# Changing a minibinder against an Acinetobacter MarR regulator

The target is a MarR family transcriptional regulator from Acinetobacter.

Target sequence: MDTSLKFRSVILKFSRMLSDEINTLLLEHQLNYSLWQVLHYIQQHQPCTSTEIAEYLNISRPSIAKRIQPLLKLQAVSQHSEADRRVRILRLTDSGQQLVIHCMHKIDQLEQELLEQSSDTDIQLSIKLIHQLTQQLQHKKSGVHHEH

Starting binder: SEDSKAKRMLRWIYRIIMIAMELMEYAEKRGNPRALRDIREAALEVLKDYEERVKKLKDPEIRSALKAFIAKMQDRVKKQ

A model of the two together, with the target as the first chain:
């Protein structure tokens, strides 16, 4: 086996390269992968709060605030405060809904092209493994003081 | 194989069209006919792109089956 092919190295390199490809696709919409992650979460879970997005993406509150500002400026999302609370409720705007469909289609086409030469078995096994590893890391965060 | 590619394409089409239909339902509940129309147009553009991609497939049986599926999705989007 080639000693340069460590699981960690392969996954991290692919993840960076995929993000770079997605950034290129999204540039014409004044988006990048980081902003897309927020927009896509809102599509899936709206109405939602900035706190919920920050937890999902595993980033700080200042970091999520920085990502939401460009989306507000693009008019892709709207933000409302509840009358009795300082909670910011986020939803897609009309243009945000169209943007999500367009961007998702471009990202889906990239993924289809990348997977064109791969078998369904390899694809399904890879997804299952990576998903299981992601869940293990998530459980470590939620139950770290209970693990023995 | 083109059969394996066709099954993946079918999954991708179904996923994005169901998302679009969910967003159209949301616009309808809000009483926003302009948003409903705009989302429908975006979904139909996606389906048109897949129609063009399907034309490039070599297997006529696979091509015909995907064309029929896309037509079905177009009808559902238009009727939403």
């Amino acid at each position: 086996m080639d000693t340069s092919l460590k699981f960690r190295s392969v996954i991290l390199k692919f993840s960076r390269m995929l993000s770079d490809e997605i950034n290129t696709l999204l540039l014409e919409h004044q988006l990048n992968y980081s902003l897309w992650q927020v927009l896509h979460y809102i599509q899936q879970h709206q109405p939602c709060t900035s706190t919920e997005i920050a937890e999902y993406l595993n980033i700080s509150r200042p970091s999520i605030a920085k990502r939401i500002q460009p989306l507000l400026k693009l008019q892709a999302v709207s933000q409302h405060s509840e009358a009795d609370r300082r909670v910011r409720i986020l939803r897609l705007t009309d243009s945000g809904q169209q943007l999500v469909i367009h961007c998702m289609h471009k990202i889906d086409q990239l993924e289809q092209e990348l997977l064109e030469q791969s078998s369904d078995t390899d694809i399904q096994l890879s997804i299952k493994l990576i998903h299981q590893l992601t869940q293990q890391l998530q459980h470590k965060k939620s139950g770290v003081h209970h693990e023995h | 194989s083109e059969d394996s590619k066709a099954k993946r394409m079918l999954r991708w089409i179904y996923r994005i069209i169901m998302i679009a239909m969910e967003l159209m339902e949301y616009a309808e509940k809000r009483g926003n006919p302009r948003a409903l129309r705009d989302i429908r147009e975006a979904a139909l553009e996606v389906l048109k792109d897949y129609e063009e991609r399907v034309k490039k497939l070599k297997d006529p049986e696979i091509r015909s089956a995907l064309k029929a599926f896309i037509a079905k999705m177009q009808d559902r989007v238009k009727k939403q």

None of these binders was made or tested, so all structures and binding effects are computed predictions.

## 1. R53Q

Arg53, on the binder's second helix, hydrogen-bonded to target Gln112. The R53Q variant was predicted to gain affinity and became the current lead. Gln53 bonded to both Gln109 and Gln112 of the target, and binder Tyr50 switched its hydrogen bond from Gln112 to Gln109. An amide can both donate and accept hydrogen bonds, which probably suited these glutamines.

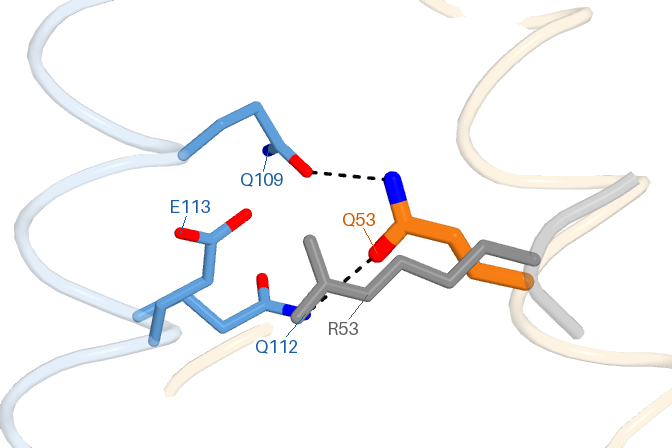
R53Q, with the old side chain in gray, the new one in orange, and target Gln109, Gln112 and Glu113 in blue. Throughout, dashed lines are the polar contacts of just the one model drawn; the discussion ignores those that don't recur across predictions.

## 2. R8H

On the binder's first helix, Arg8 formed a salt bridge with target Asp120 and lay against Ile123. In the prediction, R8H left the binder holding the target far less tightly, and it was dropped. His8 hydrogen-bonded to Asp120, as did binder Ser4, but the Ile123 contact was gone. Histidine is shorter and mostly uncharged, and apparently could not replace arginine's reach.

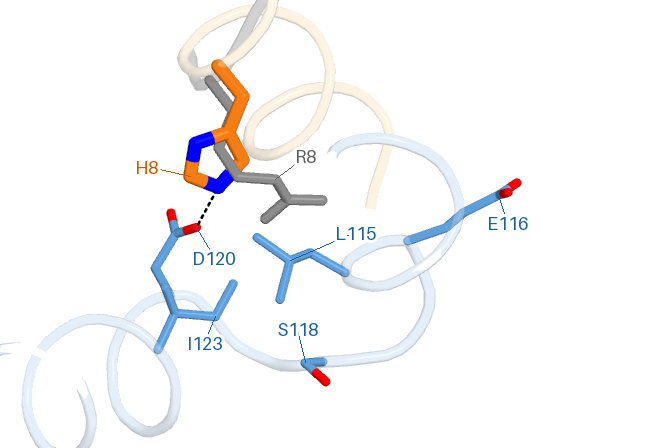
R8H beside target Leu115, Glu116, Asp120 and Ile123.

## 3. I39Q

Binder Ile39, on the second helix, rested against target Gln97. With I39Q, predicted affinity stayed about level, so the lead stood. Gln39 kept that contact and added a hydrogen bond to the backbone of target Gln98. Other contacts came and went, including a lost one between binder Ala42 and target Ile101, so gains and losses may have canceled.

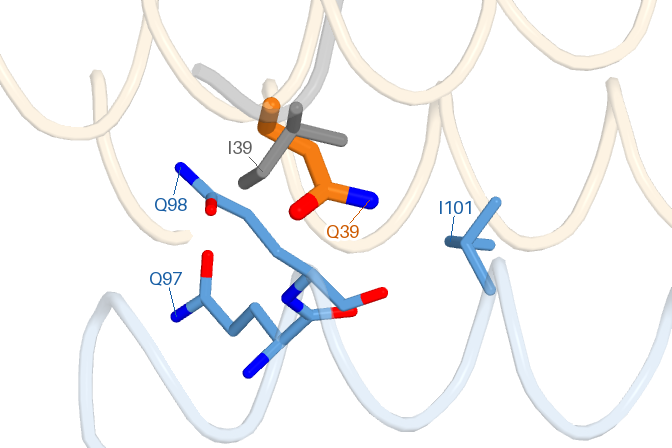
I39Q beside target Gln97, Gln98 and Ile101.

## 4. E22R

Glu22, on the binder's first helix, only grazed target Gln43. The E22R variant was expected to bind more tightly than the current lead and replaced it, joining R53Q. Arg22 hydrogen-bonded to the backbone of Gln43, plausibly because its long side chain could deliver a donor to the carbonyl, which glutamate cannot. The gain came even though binder Arg8 lost its salt bridge to target Asp120.

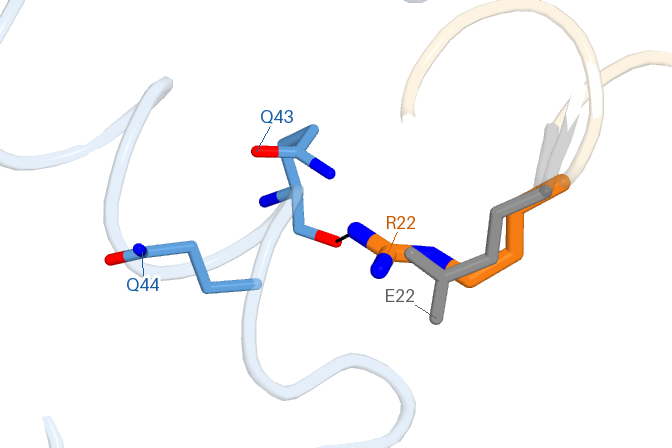
E22R beside target Gln43 and Gln44.

## 5. R8V

Binder Arg8 now hydrogen-bonded to the backbone of target Leu115 and leaned on Leu115 and Ile123. For predicted binding, R8V was severely detrimental and was discarded. Val8 made no lasting contact, while binder Trp12 and Arg15 lost touch with target Leu115 and Met104, respectively. Together with the histidine result, this suggests that arginine's length mattered more than any particular salt bridge.

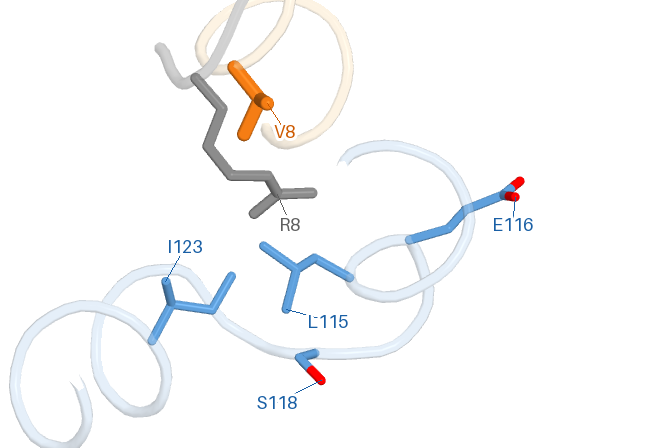
R8V beside target Leu115, Glu116 and Ile123.

## 6. D38N

Asp38, on the binder's second helix, sat against target Gln98. Versus the current lead, D38N was modelled to bind about equally well and was not kept. Asn38 merely brushed target Asp94 and Gln98, while binder Glu45 gained a hydrogen bond to target His102. The negative charge here seemed dispensable.

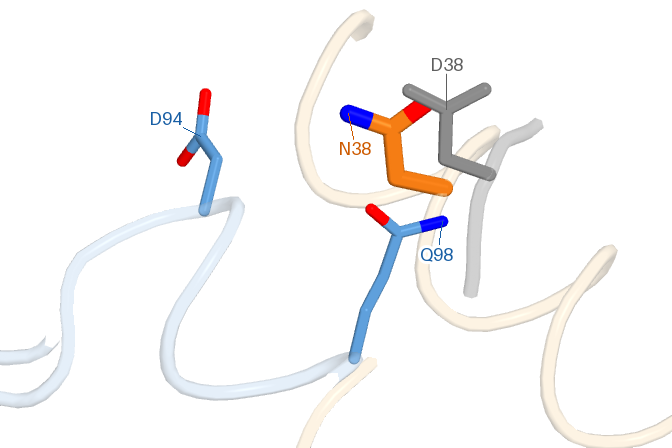
D38N beside target Asp94 and Gln98.

## 7. Q53S

Binder Gln53 hydrogen-bonded to target Gln109 and Gln112. The Q53S variant was predicted to lose affinity, so glutamine stayed. Ser53 had no steady partner, and binder Tyr50 lost its bond to Gln109; salt bridges gained elsewhere did not compensate. Serine is polar, but was probably too short to span the gap.

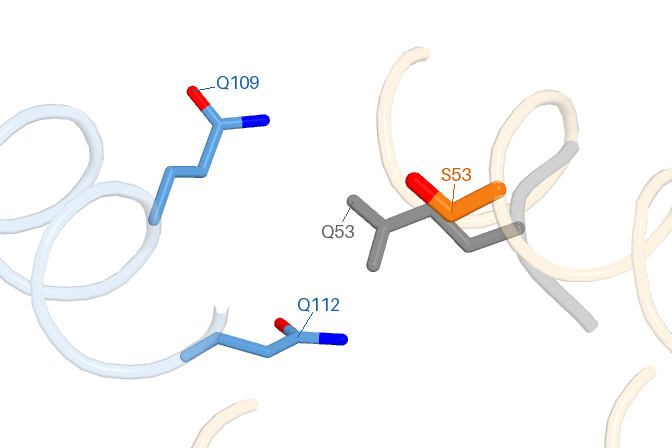
Q53S beside target Gln109 and Gln112.

## 8. K55R

Lys55, on the binder's second helix, had no persistent contact with the target. By the computation, K55R left binding about as tight as before, and the lead was unchanged. Arg55 also stayed clear of the target, although binder Arg8 regained its salt bridge to target Asp120. A swap that preserves charge away from the interface would be expected to matter little.

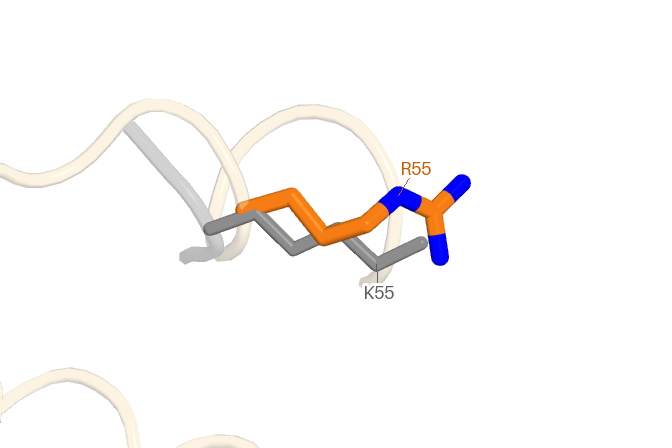
K55R, with no target residue near enough to be drawn.

## 9. Y50Q

Binder Tyr50, on the second helix, lay against target His105 and hydrogen-bonded to Gln109. With Y50Q, predicted affinity fell sharply, and the change was rejected. The candidate could not be placed reliably on the target, so its contacts are unknown. Glutamine can hydrogen-bond but lacks a broad ring, which may have been needed against His105.

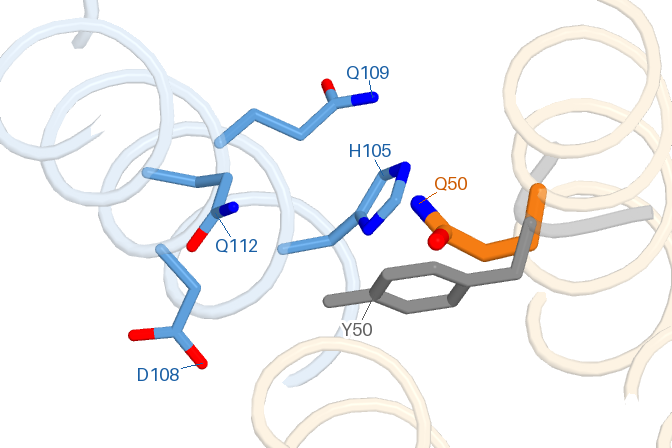
Y50Q beside target His105, Asp108, Gln109 and Gln112.

## 10. A20L

Ala20, on the binder's first helix, touched target Ile101. The A20L variant was expected to bind far less tightly than the current lead and was set aside. Its modelled binding arrangement was too uncertain to interpret. One possibility is that leucine crowded a space where only a small side chain fit.

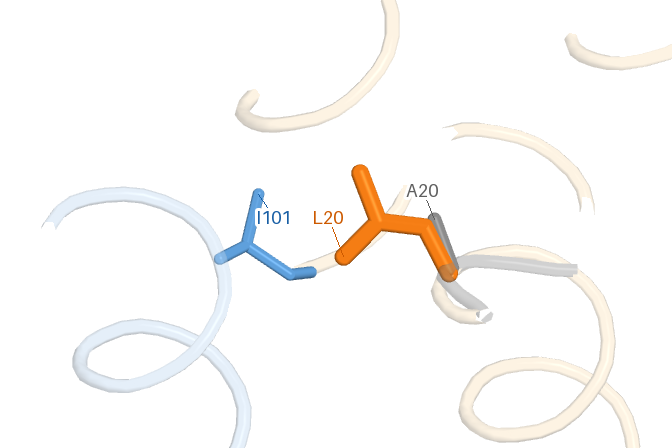
A20L laid onto the earlier design's pose, beside target Ile101.

## 11. A35N

Ala35, early in the binder's second helix, sat against target Asp94. For computed binding, A35N was roughly neutral and was not adopted. Asn35 kept the contact and hydrogen-bonded to target Asp94 and Gln97. Such bonds may bring little net benefit when the same groups could otherwise bond to water.

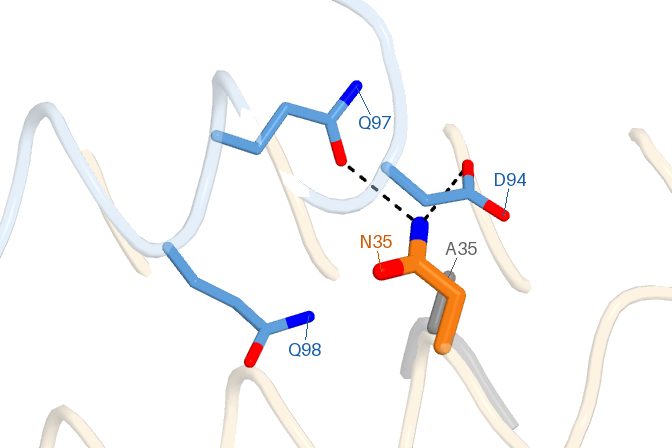
A35N beside target Asp94, Gln97 and Gln98.

## 12. K5R

Lys5, near the start of the binder's first helix, formed a salt bridge with target Glu116. Versus the current lead, K5R was predicted to bind about as well, so lysine remained. Arg5 made the same bridge, suggesting that either positive side chain served.

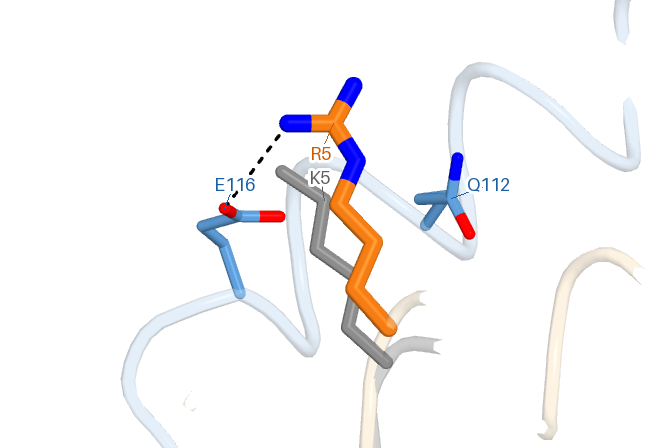
K5R beside target Gln112 and Glu116.

## 13. R22L

Binder Arg22 hydrogen-bonded to the backbone of target Gln43. The R22L variant was computed to lose affinity and was dropped. Leu22 made no steady contact, and polar contacts gained by binder Arg8 and Asp38 did not make up for it. Leucine's side chain has no hydrogen-bond donor, which likely explains the loss.

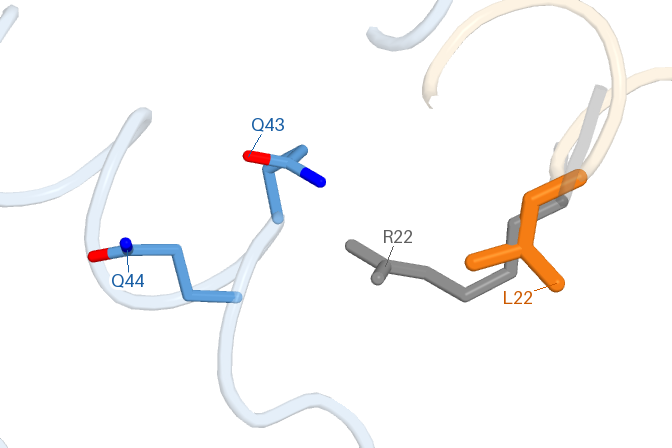
R22L beside target Gln43 and Gln44.

## 14. N32F

Asn32, in the loop between the binder's helices, hydrogen-bonded to target Asp94. In the prediction, N32F left the binder holding less tightly, so asparagine stayed. Phe32 did not settle against the target. The change apparently gave up a useful polar bond without finding a surface for the ring.

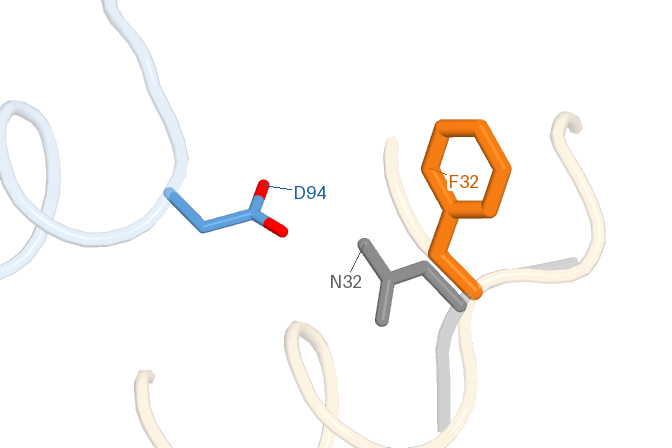
N32F beside target Asp94.

## 15. R22Y

This candidate returned to binder Arg22 and its bond to the backbone of target Gln43. With R22Y, predicted affinity diminished, and the lead stood. Tyr22 found no lasting partner, and binder Trp12 lost contact with target Leu115. Tyrosine can donate a hydrogen bond, but its rigid ring probably could not position the hydroxyl as arginine's flexible chain positioned its tip.

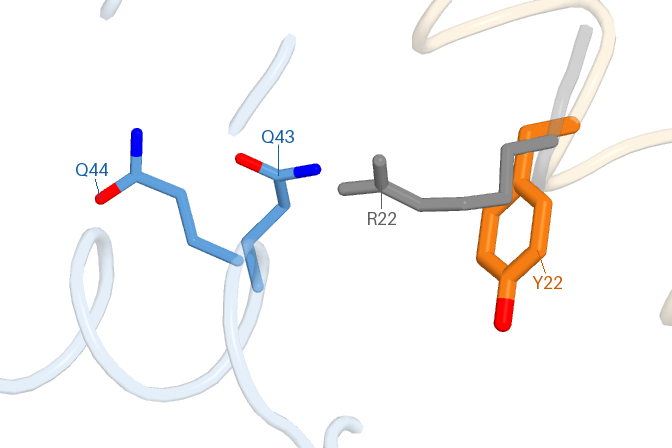
R22Y beside target Gln43 and Gln44.

## 16. L23W

Leu23, on the binder's first helix, lay against target Gln97 and Ile101. The L23W variant was expected to bind far more tightly and became the current lead. Trp23 covered target Leu92, Asp94 and Gln97 and hydrogen-bonded to Asp94, which also gained a salt bridge from binder Arg30. Some contacts with target Ile101, Leu115 and Ile123 were lost, but the broad ring probably filled this site better than leucine had.

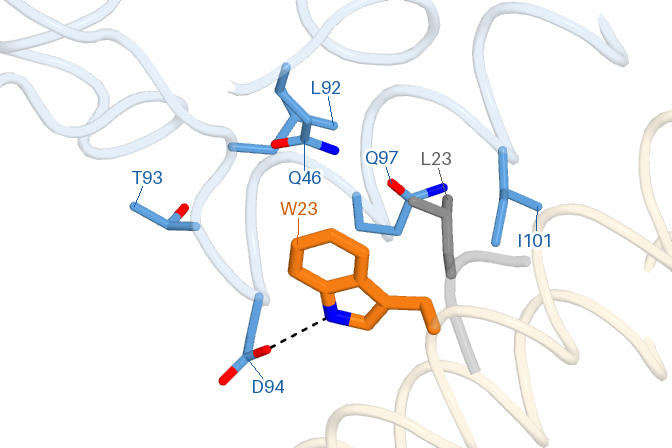
L23W beside target Gln46, Leu92, Asp94, Gln97 and Ile101.

## 17. W23Y

Binder Trp23 touched target Leu92, Asp94 and Gln97, with a hydrogen bond to Asp94. For predicted binding, W23Y was about neutral, so tryptophan remained. Tyr23 rested on target Gln97 and Ile101 without that bond, and binder Ile19 lost contact with target Gln43. Since tyrosine had leucine's partners yet matched tryptophan, the contacts alone do not explain the result; aromatic bulk may be what counted.

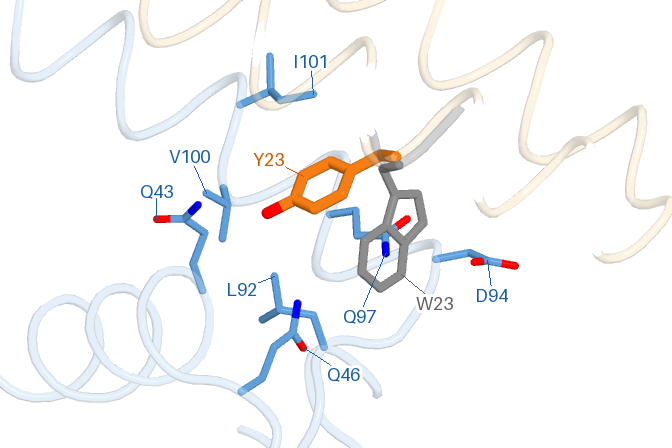
W23Y beside target Gln43, Leu92, Asp94, Gln97 and Ile101.

## 18. I16E

Ile16, midway along the binder's first helix, nestled against target Met104 and His105. Versus the current lead, I16E was modelled to bind far worse and was rejected. Glu16 kept both contacts and hydrogen-bonded to His105, but sat close to target Asp108. Repulsion between the negative charges, plus the cost of partly burying one, likely outweighed the new bond.

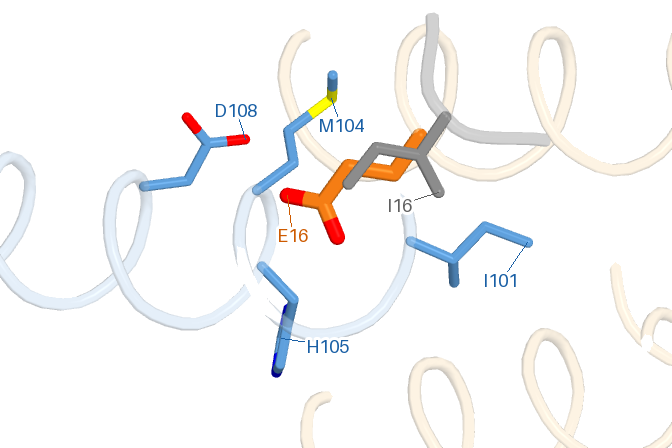
I16E beside target Ile101, Met104, His105 and Asp108.

## The final design

The best design carried E22R+L23W+R53Q. It was predicted to bind far better than the starting binder, with a confidently modelled interface.

Final binder: SEDSKAKRMLRWIYRIIMIAMRWMEYAEKRGNPRALRDIREAALEVLKDYEEQVKKLKDPEIRSALKAFIAKMQDRVKKQ

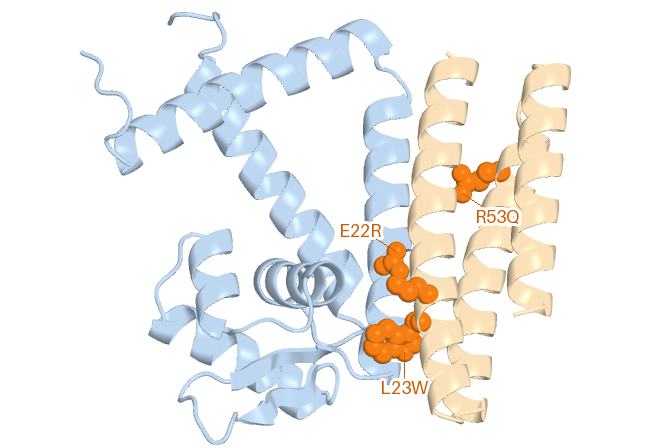
The whole final complex, with the target in pale blue, the binder in pale orange and the changed side chains as orange spheres.

## What this target wants from a binder

The predictions favor a nonpolar center with polar side chains around it. Binder Ile16 and Ile19 covered target Met104, Tyr50 lay against target His105, and Ala20 fared better than bulkier leucine. At binder position 23, they favor a large aromatic side chain, tryptophan or tyrosine, against target Gln97.

Around that center, they favor arginine at binder position 8, reaching target Leu115, glutamine at 53 for target Gln109, and asparagine at 32 for target Asp94. Arginine was also the best residue tried at 22, although its bond to target Gln43 was not among the final model's contacts. Binder Trp12 and Arg15 met the target around Asp108 but were never varied. Positions 5, 35, 38, 39 and 55 tolerated the changes tried.

The predictions argue against shortening binder residues 8 or 53, removing the ring at 50, enlarging 20, putting leucine or tyrosine at 22 or phenylalanine at 32, and placing a negative charge at 16, next to target Asp108. An added hydrogen bond was not enough by itself to improve predicted binding.